Side-chain replacements in an antibody Fv against a PemK/MazF family toxin

The target is a type II toxin-antitoxin system PemK/MazF family toxin from an unclassified Lactobacillus.

Target sequence: MTTNFNVNDIVDAYVTYFEGEGGKRRPVLVVGRDNDTVDVLKITSKYEGKSKSVKAHRYPLKDWQIEGLSKSSYVDIMAIQKLYIPEQRYMIKRGTITDDDLEGLAKFITKYA

Starting Fv, with heavy (H:) and light (L:) chains each numbered sequentially: VH: DVQLQESGPSLVKPSQTLSLTCSVTGDSVTDDANSWIRKFPGNRLEYMGFVKFDGSTSYNPSLKSRISITRDTSKNQYYLDLNSVTTEDTATYYCANIQDLYWGQGTLVTVSA VL: DIVLTQSPATLSVTPGNSVSLSCRASQSIKILYHWYQQKSHESPRLLIKYFKMLSSGIPSRFSGSGSGTDFTLSINSVETEDFGMYFCQQQSIGLLTFGGGTKLEIK

Computed backbone of the complex, before any changes:
């Protein structure tokens, strides 16, 4: 499958739930790419009402609007997931993380992961 | 501006413990991931380990049996202890902030009888 | 652990020419990937952070590219001040590794 995205792009992809049963399409940040696989961090708009532990692992994107997201969004740093690109029906590029947010996210990962 | 300054002996005998201090100014050791990195003759760099803001440590597995990284928050310093040194531990030792990506000036330590 | 292999070990170049330095990883690199310059008797100087971001104060003749396991530092029109050692670095959670370095020297 030929897709026009790379590391630091924000794409829509199908991501399985942690338990491995089912999943959903959601925005993800591409953090690594090989020929047929991509490593991603999930992006979510959910923050309020979460536990202190969950909130401590969600980096708030500053520039979410120009990064191709429709609402205030967070990068969930709890786990990097590997996706097999041929098993995706489609992957849609929404944008690219800004340099300011990339640096902020990297510092956040170093501090909390 | 943040500054990191290494201090300690420049000559250590085999089998002894190498002890170094990193003095931090312009930032707090409790706010960052503070590390030790060394450069061998021949220009190879080796990450040794770090101490996190909460006092927990992470060490290079190759050094885990001999290394201890500690801190004193009242002095705004962190420390390297490397036990049972050999001549192969001769290197320039750097303290470095791996979150904000800056380094001290380095101190050459020679291990020799 | 991720091993970074830099090539060539030594690269001789005439000032004014352009060069590319290679760094290959044994596994795909995540998001924390950097390039450093180190001149004799100096501490490492951050050139490129997070794959392609130019560090503050670094001339635009430096650029980083690549993905997956293959990464390149490019220097367009090498100047005499650019000679020295160059290191790639990656950071996985809890472990950092460096490449073996490339020495850039005058031809």

Every verdict on binding traces back to a predicted interface, so structures and outcomes alike are computed, not measured.

1. If H:D100N is made, binding to the target is predicted to be better than in the starting design. H:Asp100, in CDR-H3, forms a salt bridge with target Lys107, and the neutral asparagine holds the same lysine by a hydrogen bond. Next door, H:Ile98 gains contact with target Thr110 and H:Gln99 with target Lys111, so a better-seated loop may outweigh the lost charge pair. This variant becomes the template, the best design so far and the base for further replacements.

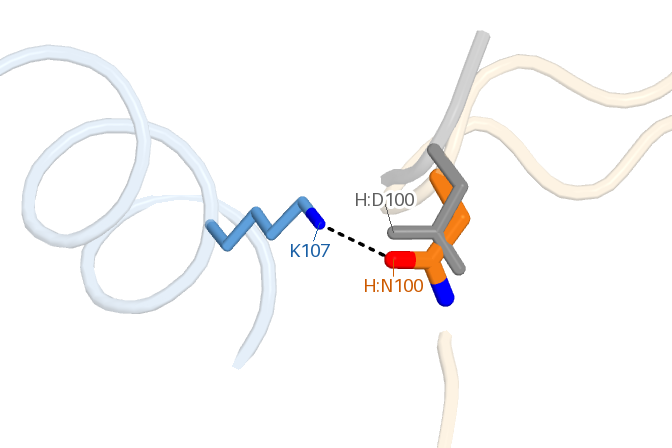
H:D100N beside target Lys107, with the old side chain in gray, the new one in orange and the target's residues in blue. Throughout, dashed lines are the polar contacts of just the one model drawn; only those that persist from model to model count as bonds in the text.

2. With L:F51R in place, the modelled binder appears to outbind the template. Both phenylalanine and arginine at this CDR-L2 position rest against target Val7, so the contacts do not explain the gain. Possibly the arginine stem supplies the nonpolar contact while its charged tip suits the solvent better than a ring does. The replacement joins the template.

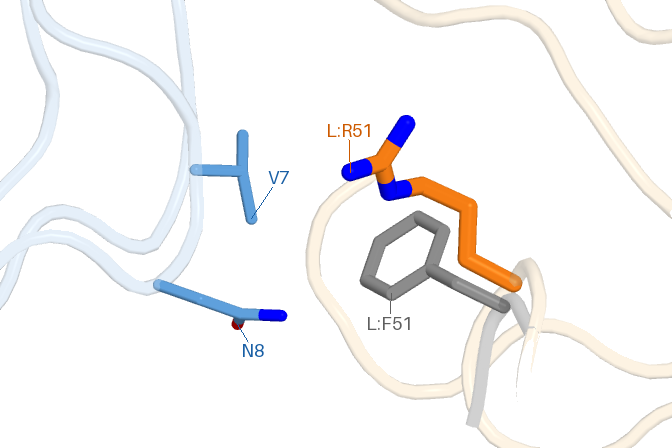
L:F51R with target Val7 and Asn8.

3. H:D32Y+L:Q91S, applied to the template, yields a far looser predicted binder. H:Asp32 in CDR-H1 has no stable target contact, while L:Gln91 in CDR-L3 hydrogen-bonds to target Thr110. The variant cannot be placed reliably on the target. Serine may be too short to reach Thr110, or tyrosine too bulky for its site, but the two effects cannot be separated. Neither replacement is kept.

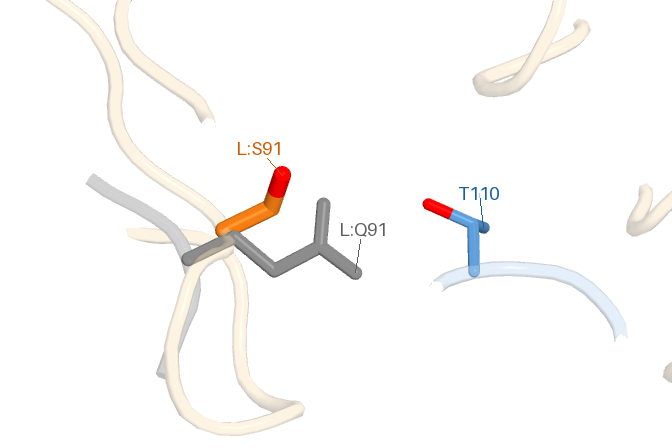
L:Q91S with target Thr110.

4. Quick pass on L:I31W: it seems to hurt predicted binding. L:Ile31 in CDR-L1 touches target Val31. Tryptophan retains that contact and spreads onto target Leu102, Leu105, Ala106 and Ile109. Covering more hydrophobic surface would ordinarily look helpful, so the contacts alone do not account for the loss. The large ring may fit awkwardly between strand and helix. The template keeps isoleucine.

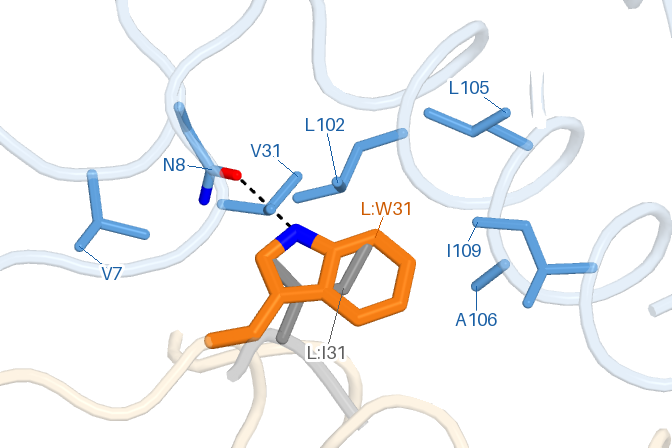
L:I31W among target residues including Val31, Leu102, Leu105, Ala106 and Ile109.

5. H:D31G, within CDR-H1, strongly disfavors binding in the model. H:Asp31 makes a backbone hydrogen bond to target Lys111, whereas glycine has no lasting contact. H:Phe53 also loses target Tyr112 and H:Gln99 loses target Lys111, and a new hydrogen bond from L:Arg51 to the backbone of target Val31 does not compensate. Glycine's flexibility may unsettle the heavy-chain loops at this end of the helix. The variant is dropped.

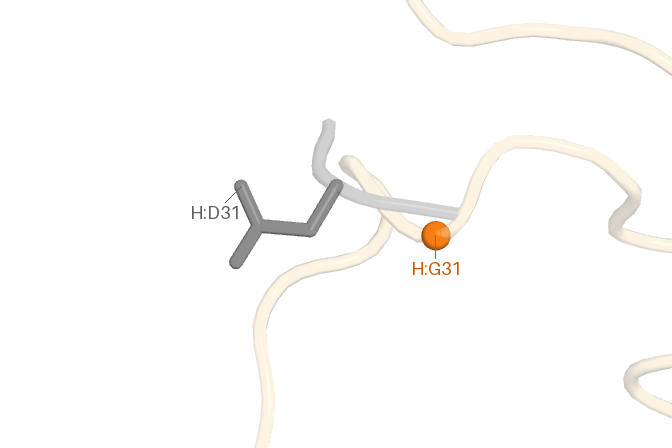
H:D31G, with the old binder laid onto the new pose and no target residue near enough to draw.

6. The H:N100M+L:L32F double replacement severely compromises predicted affinity. In the template, H:Asn100 hydrogen-bonds to target Lys107, and L:Leu32 in CDR-L1 lies against target Ala106. No dependable arrangement emerges for the variant. Methionine lacks the amide for that bond and phenylalanine could crowd the helix face, though either or both may be responsible. The template stands.

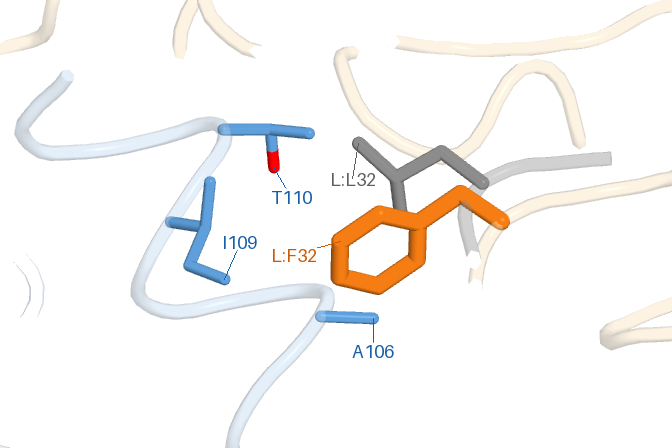
L:L32F with target Ala106, Ile109 and Thr110.

7. If L:K49H is made, binding is expected to be much poorer. L:Lys49 is a framework residue, yet it forms a salt bridge with target Glu103. With histidine there, the model finds no convincing way to dock the Fv. Histidine is shorter and mostly uncharged at neutral pH, which suggests that this site needs lysine's reach, its charge or both. Lysine stays.

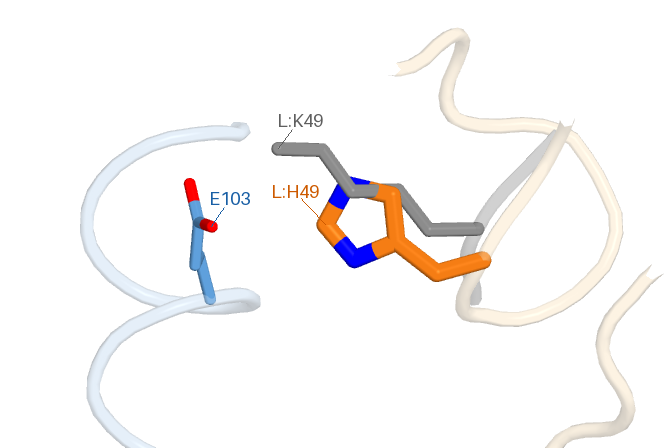
L:K49H laid onto the template's pose, with target Glu103.

8. With H:D31W+H:N100V in place, the binder is predicted to fall far short of the template. The original residues both form hydrogen bonds, H:Asp31 with target Lys111 and H:Asn100 with target Lys107. The variant's placement is too uncertain to read new contacts. Two hydrophobic side chains plausibly suit this lysine-bearing surface poorly, but neither is tested alone. Both are discarded.

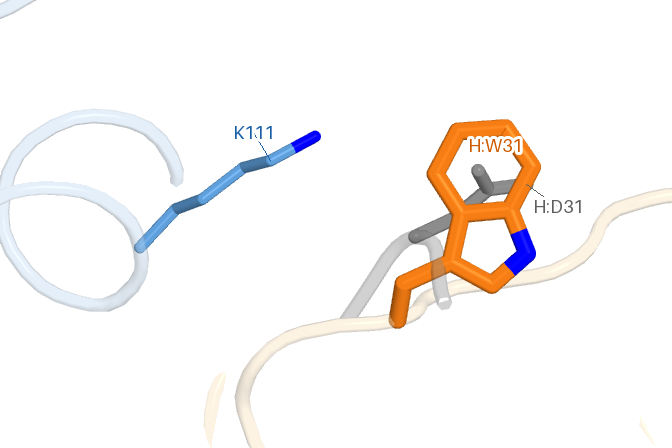
H:D31W laid onto the template's pose, with target Lys111.

9. L:Y50P, applied to this Fv, yields a much looser binder in the computation. L:Tyr50 in CDR-L2 leans on target Glu103 and Ala106, and the proline variant gives no trustworthy complex. Proline removes the broad aromatic surface and also constrains the backbone, so lost packing and a distorted loop are both possible causes. The template is unchanged.

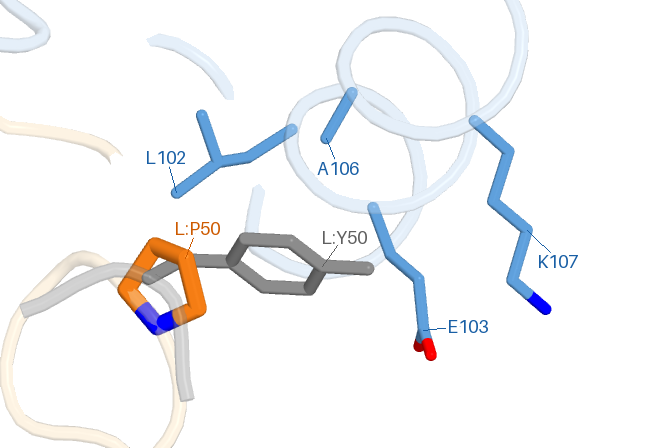
L:Y50P laid onto the template's pose, with target Leu102, Glu103, Ala106 and Lys107.

10. Quick pass on L:Y50D: it seems to hurt modelled binding badly. The ring that covers target Glu103 and Ala106 is again removed, and again the binding geometry is unresolved. Aspartate would also put a negative charge near Glu103. Since two very different residues fail here, the simplest inference is that the tyrosine's packing matters. Tyrosine is retained.

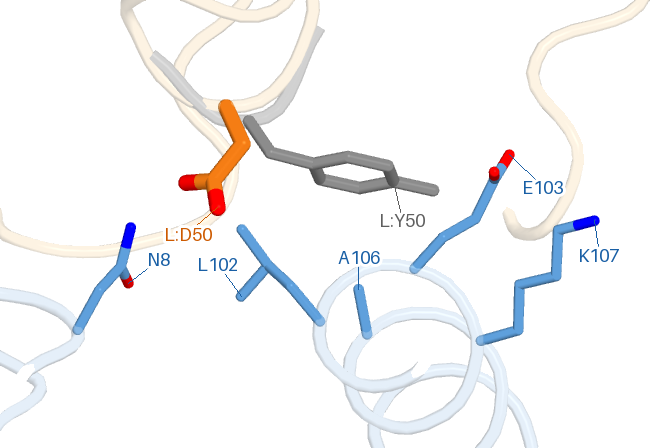
L:Y50D laid onto the template's pose, with target Asn8, Leu102, Glu103, Ala106 and Lys107.

11. L:Q91D, within CDR-L3, heavily disfavors predicted binding. Glutamine hydrogen-bonds to target Thr110, while the aspartate variant has no well-defined position on the target. Aspartate is shorter, charged and unable to donate a side-chain hydrogen bond, any of which could matter. This shows that the position is sensitive on its own, though it does not settle the cause in variant 3. Glutamine stays.

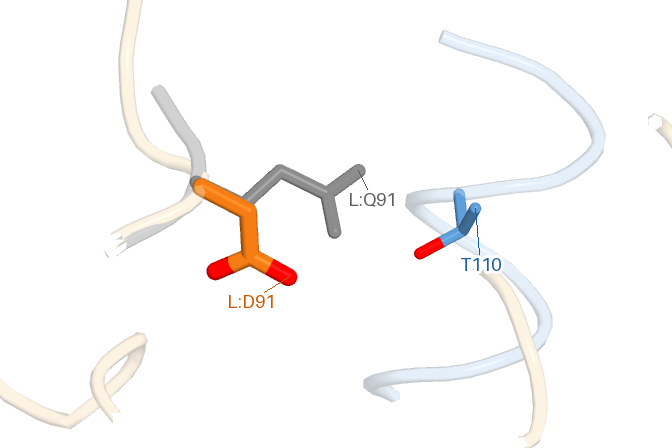
L:Q91D laid onto the template's pose, with target Thr110.

12. The H:F53W+L:R51W pair greatly compromises computed affinity. In CDR-H2, H:Trp53 keeps the phenylalanine's contacts with target Lys111 and Tyr112 and adds a hydrogen bond to the Lys111 backbone. L:Trp51 meets target Asn8 and Leu102 instead of Val7. Elsewhere, L:Ile31 gains target Ile109, but H:Gln99 loses target Lys111 and L:Lys30 loses its packing against target Asp39. The larger rings may shift the interface unfavorably, although the blame cannot be assigned to either one. The pair is set aside.

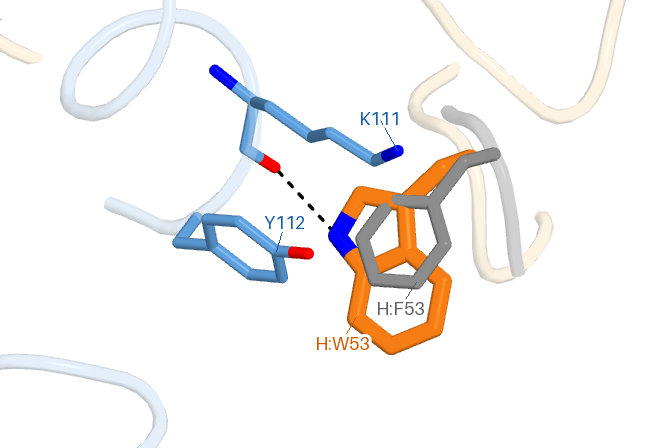
H:F53W with target Lys111 and Tyr112.

13. If L:R51V is made, binding is predicted to be poorer. Arginine reaches target Val7, whereas valine makes no consistent contact with the target and is probably too short. Length alone is unlikely to be the whole story, because phenylalanine also reaches Val7 and still trails arginine. The template keeps L:Arg51.

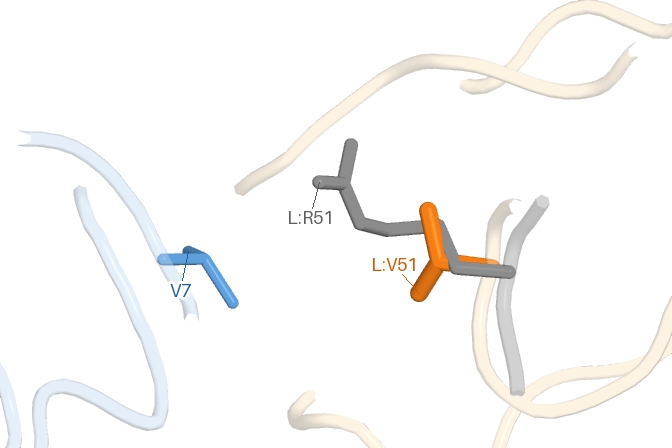
L:R51V with target Val7.

14. With L:K30R+L:K52A in place, the binder is predicted to outbind the template. In CDR-L1, L:Arg30 preserves the lysine's salt bridge with target Asp39 and its contact with target Val31. It trades packing against Asp39 for packing against target Ile80, and lies near the like charge of target Lys82. Position L:52 in CDR-L2 has no persistent contact as either lysine or alanine. The broader arginine head may fit this site better, but an indirect effect of the alanine cannot be excluded. Both replacements enter the template.

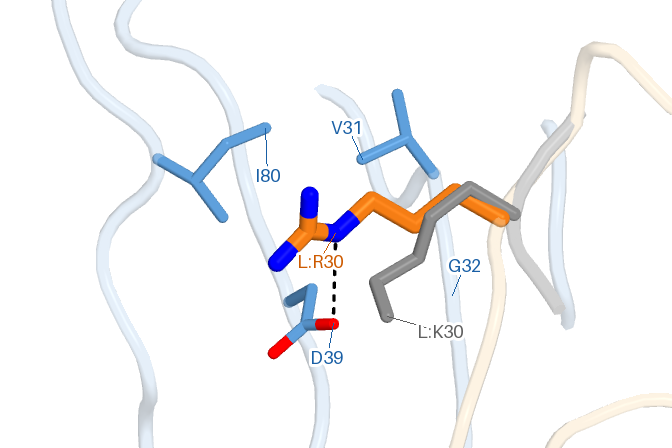
L:K30R with target Val31, Gly32, Asp39 and Ile80.

15. H:I98D+H:Q99E, applied to the updated template, yields a far looser modelled binder. In CDR-H3, H:Ile98 touches target Thr110, and H:Gln99 lies along target Lys107, Thr110 and Lys111. Acidic residues might seem natural partners for those lysines, yet no credible complex is obtained. Lost nonpolar contact and the cost of partly burying adjacent charges are possible reasons, with neither replacement isolated. The variant is not kept.

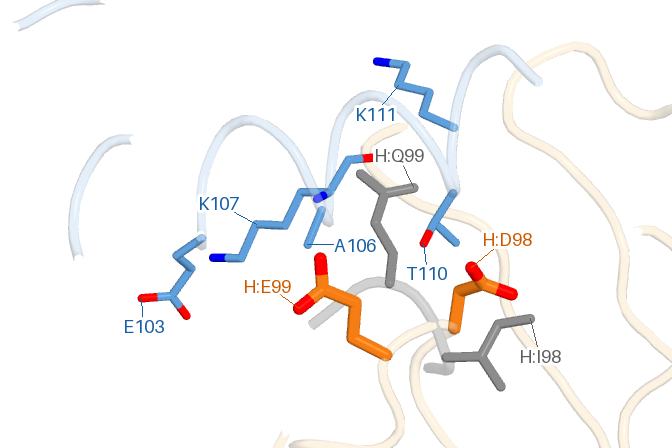
H:I98D+H:Q99E laid onto the template's pose, with target Glu103, Ala106, Lys107, Thr110 and Lys111.

The best design overall is variant 14, which carries H:D100N+L:K30R+L:F51R+L:K52A. It is predicted to bind far better than the starting Fv, and its interface is modelled with moderate confidence.

Final sequence: VH: DVQLQESGPSLVKPSQTLSLTCSVTGDSVTDDANSWIRKFPGNRLEYMGFVKFDGSTSYNPSLKSRISITRDTSKNQYYLDLNSVTTEDTATYYCANIQNLYWGQGTLVTVSA VL: DIVLTQSPATLSVTPGNSVSLSCRASQSIRILYHWYQQKSHESPRLLIKYRAMLSSGIPSRFSGSGSGTDFTLSINSVETEDFGMYFCQQQSIGLLTFGGGTKLEIK

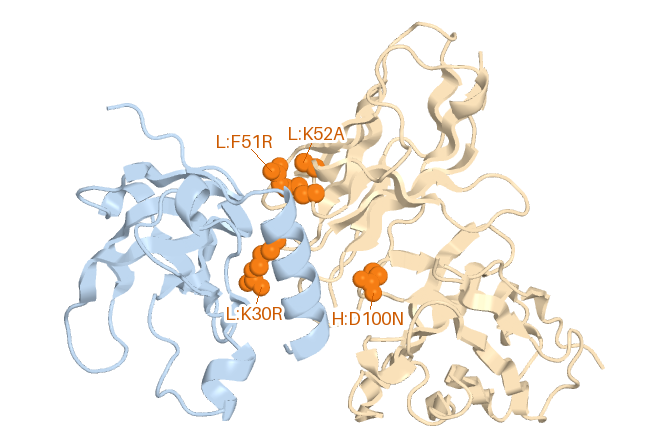
The whole final complex, with the target in pale blue, the binder in pale orange and the side chains that differ from the start as orange spheres.

Against this target, the predictions favor a binder that covers the helical surface from Asp99 to Tyr112 together with the strand residues around Val31 and Asp39. On the light chain, they favor a long cation at L:49 for target Glu103, tyrosine at L:50 over target Glu103 and Ala106, and glutamine at L:91 for target Thr110. Single replacements at each of these positions bring large predicted losses. On the heavy chain, they favor a neutral amide at H:100 for target Lys107 and aspartate over glycine at H:31 beside target Lys111. H:Phe53, H:Ile98 and H:Gln99 supply the surrounding packing, although none is varied alone.

Away from the helix, the predictions prefer isoleucine to tryptophan at L:31 against target Val31, and arginine to phenylalanine or valine at L:51 against target Val7. A cation at L:30 pairs with target Asp39, and arginine there is favored in combination with alanine at L:52. They argue against shortening the polar side chains that reach the helix and, on the evidence of one paired change, against adding acids to CDR-H3 simply because target lysines are near. Larger aromatic rings also call for caution: every variant that introduces one is predicted to bind less well, even where it makes new contacts.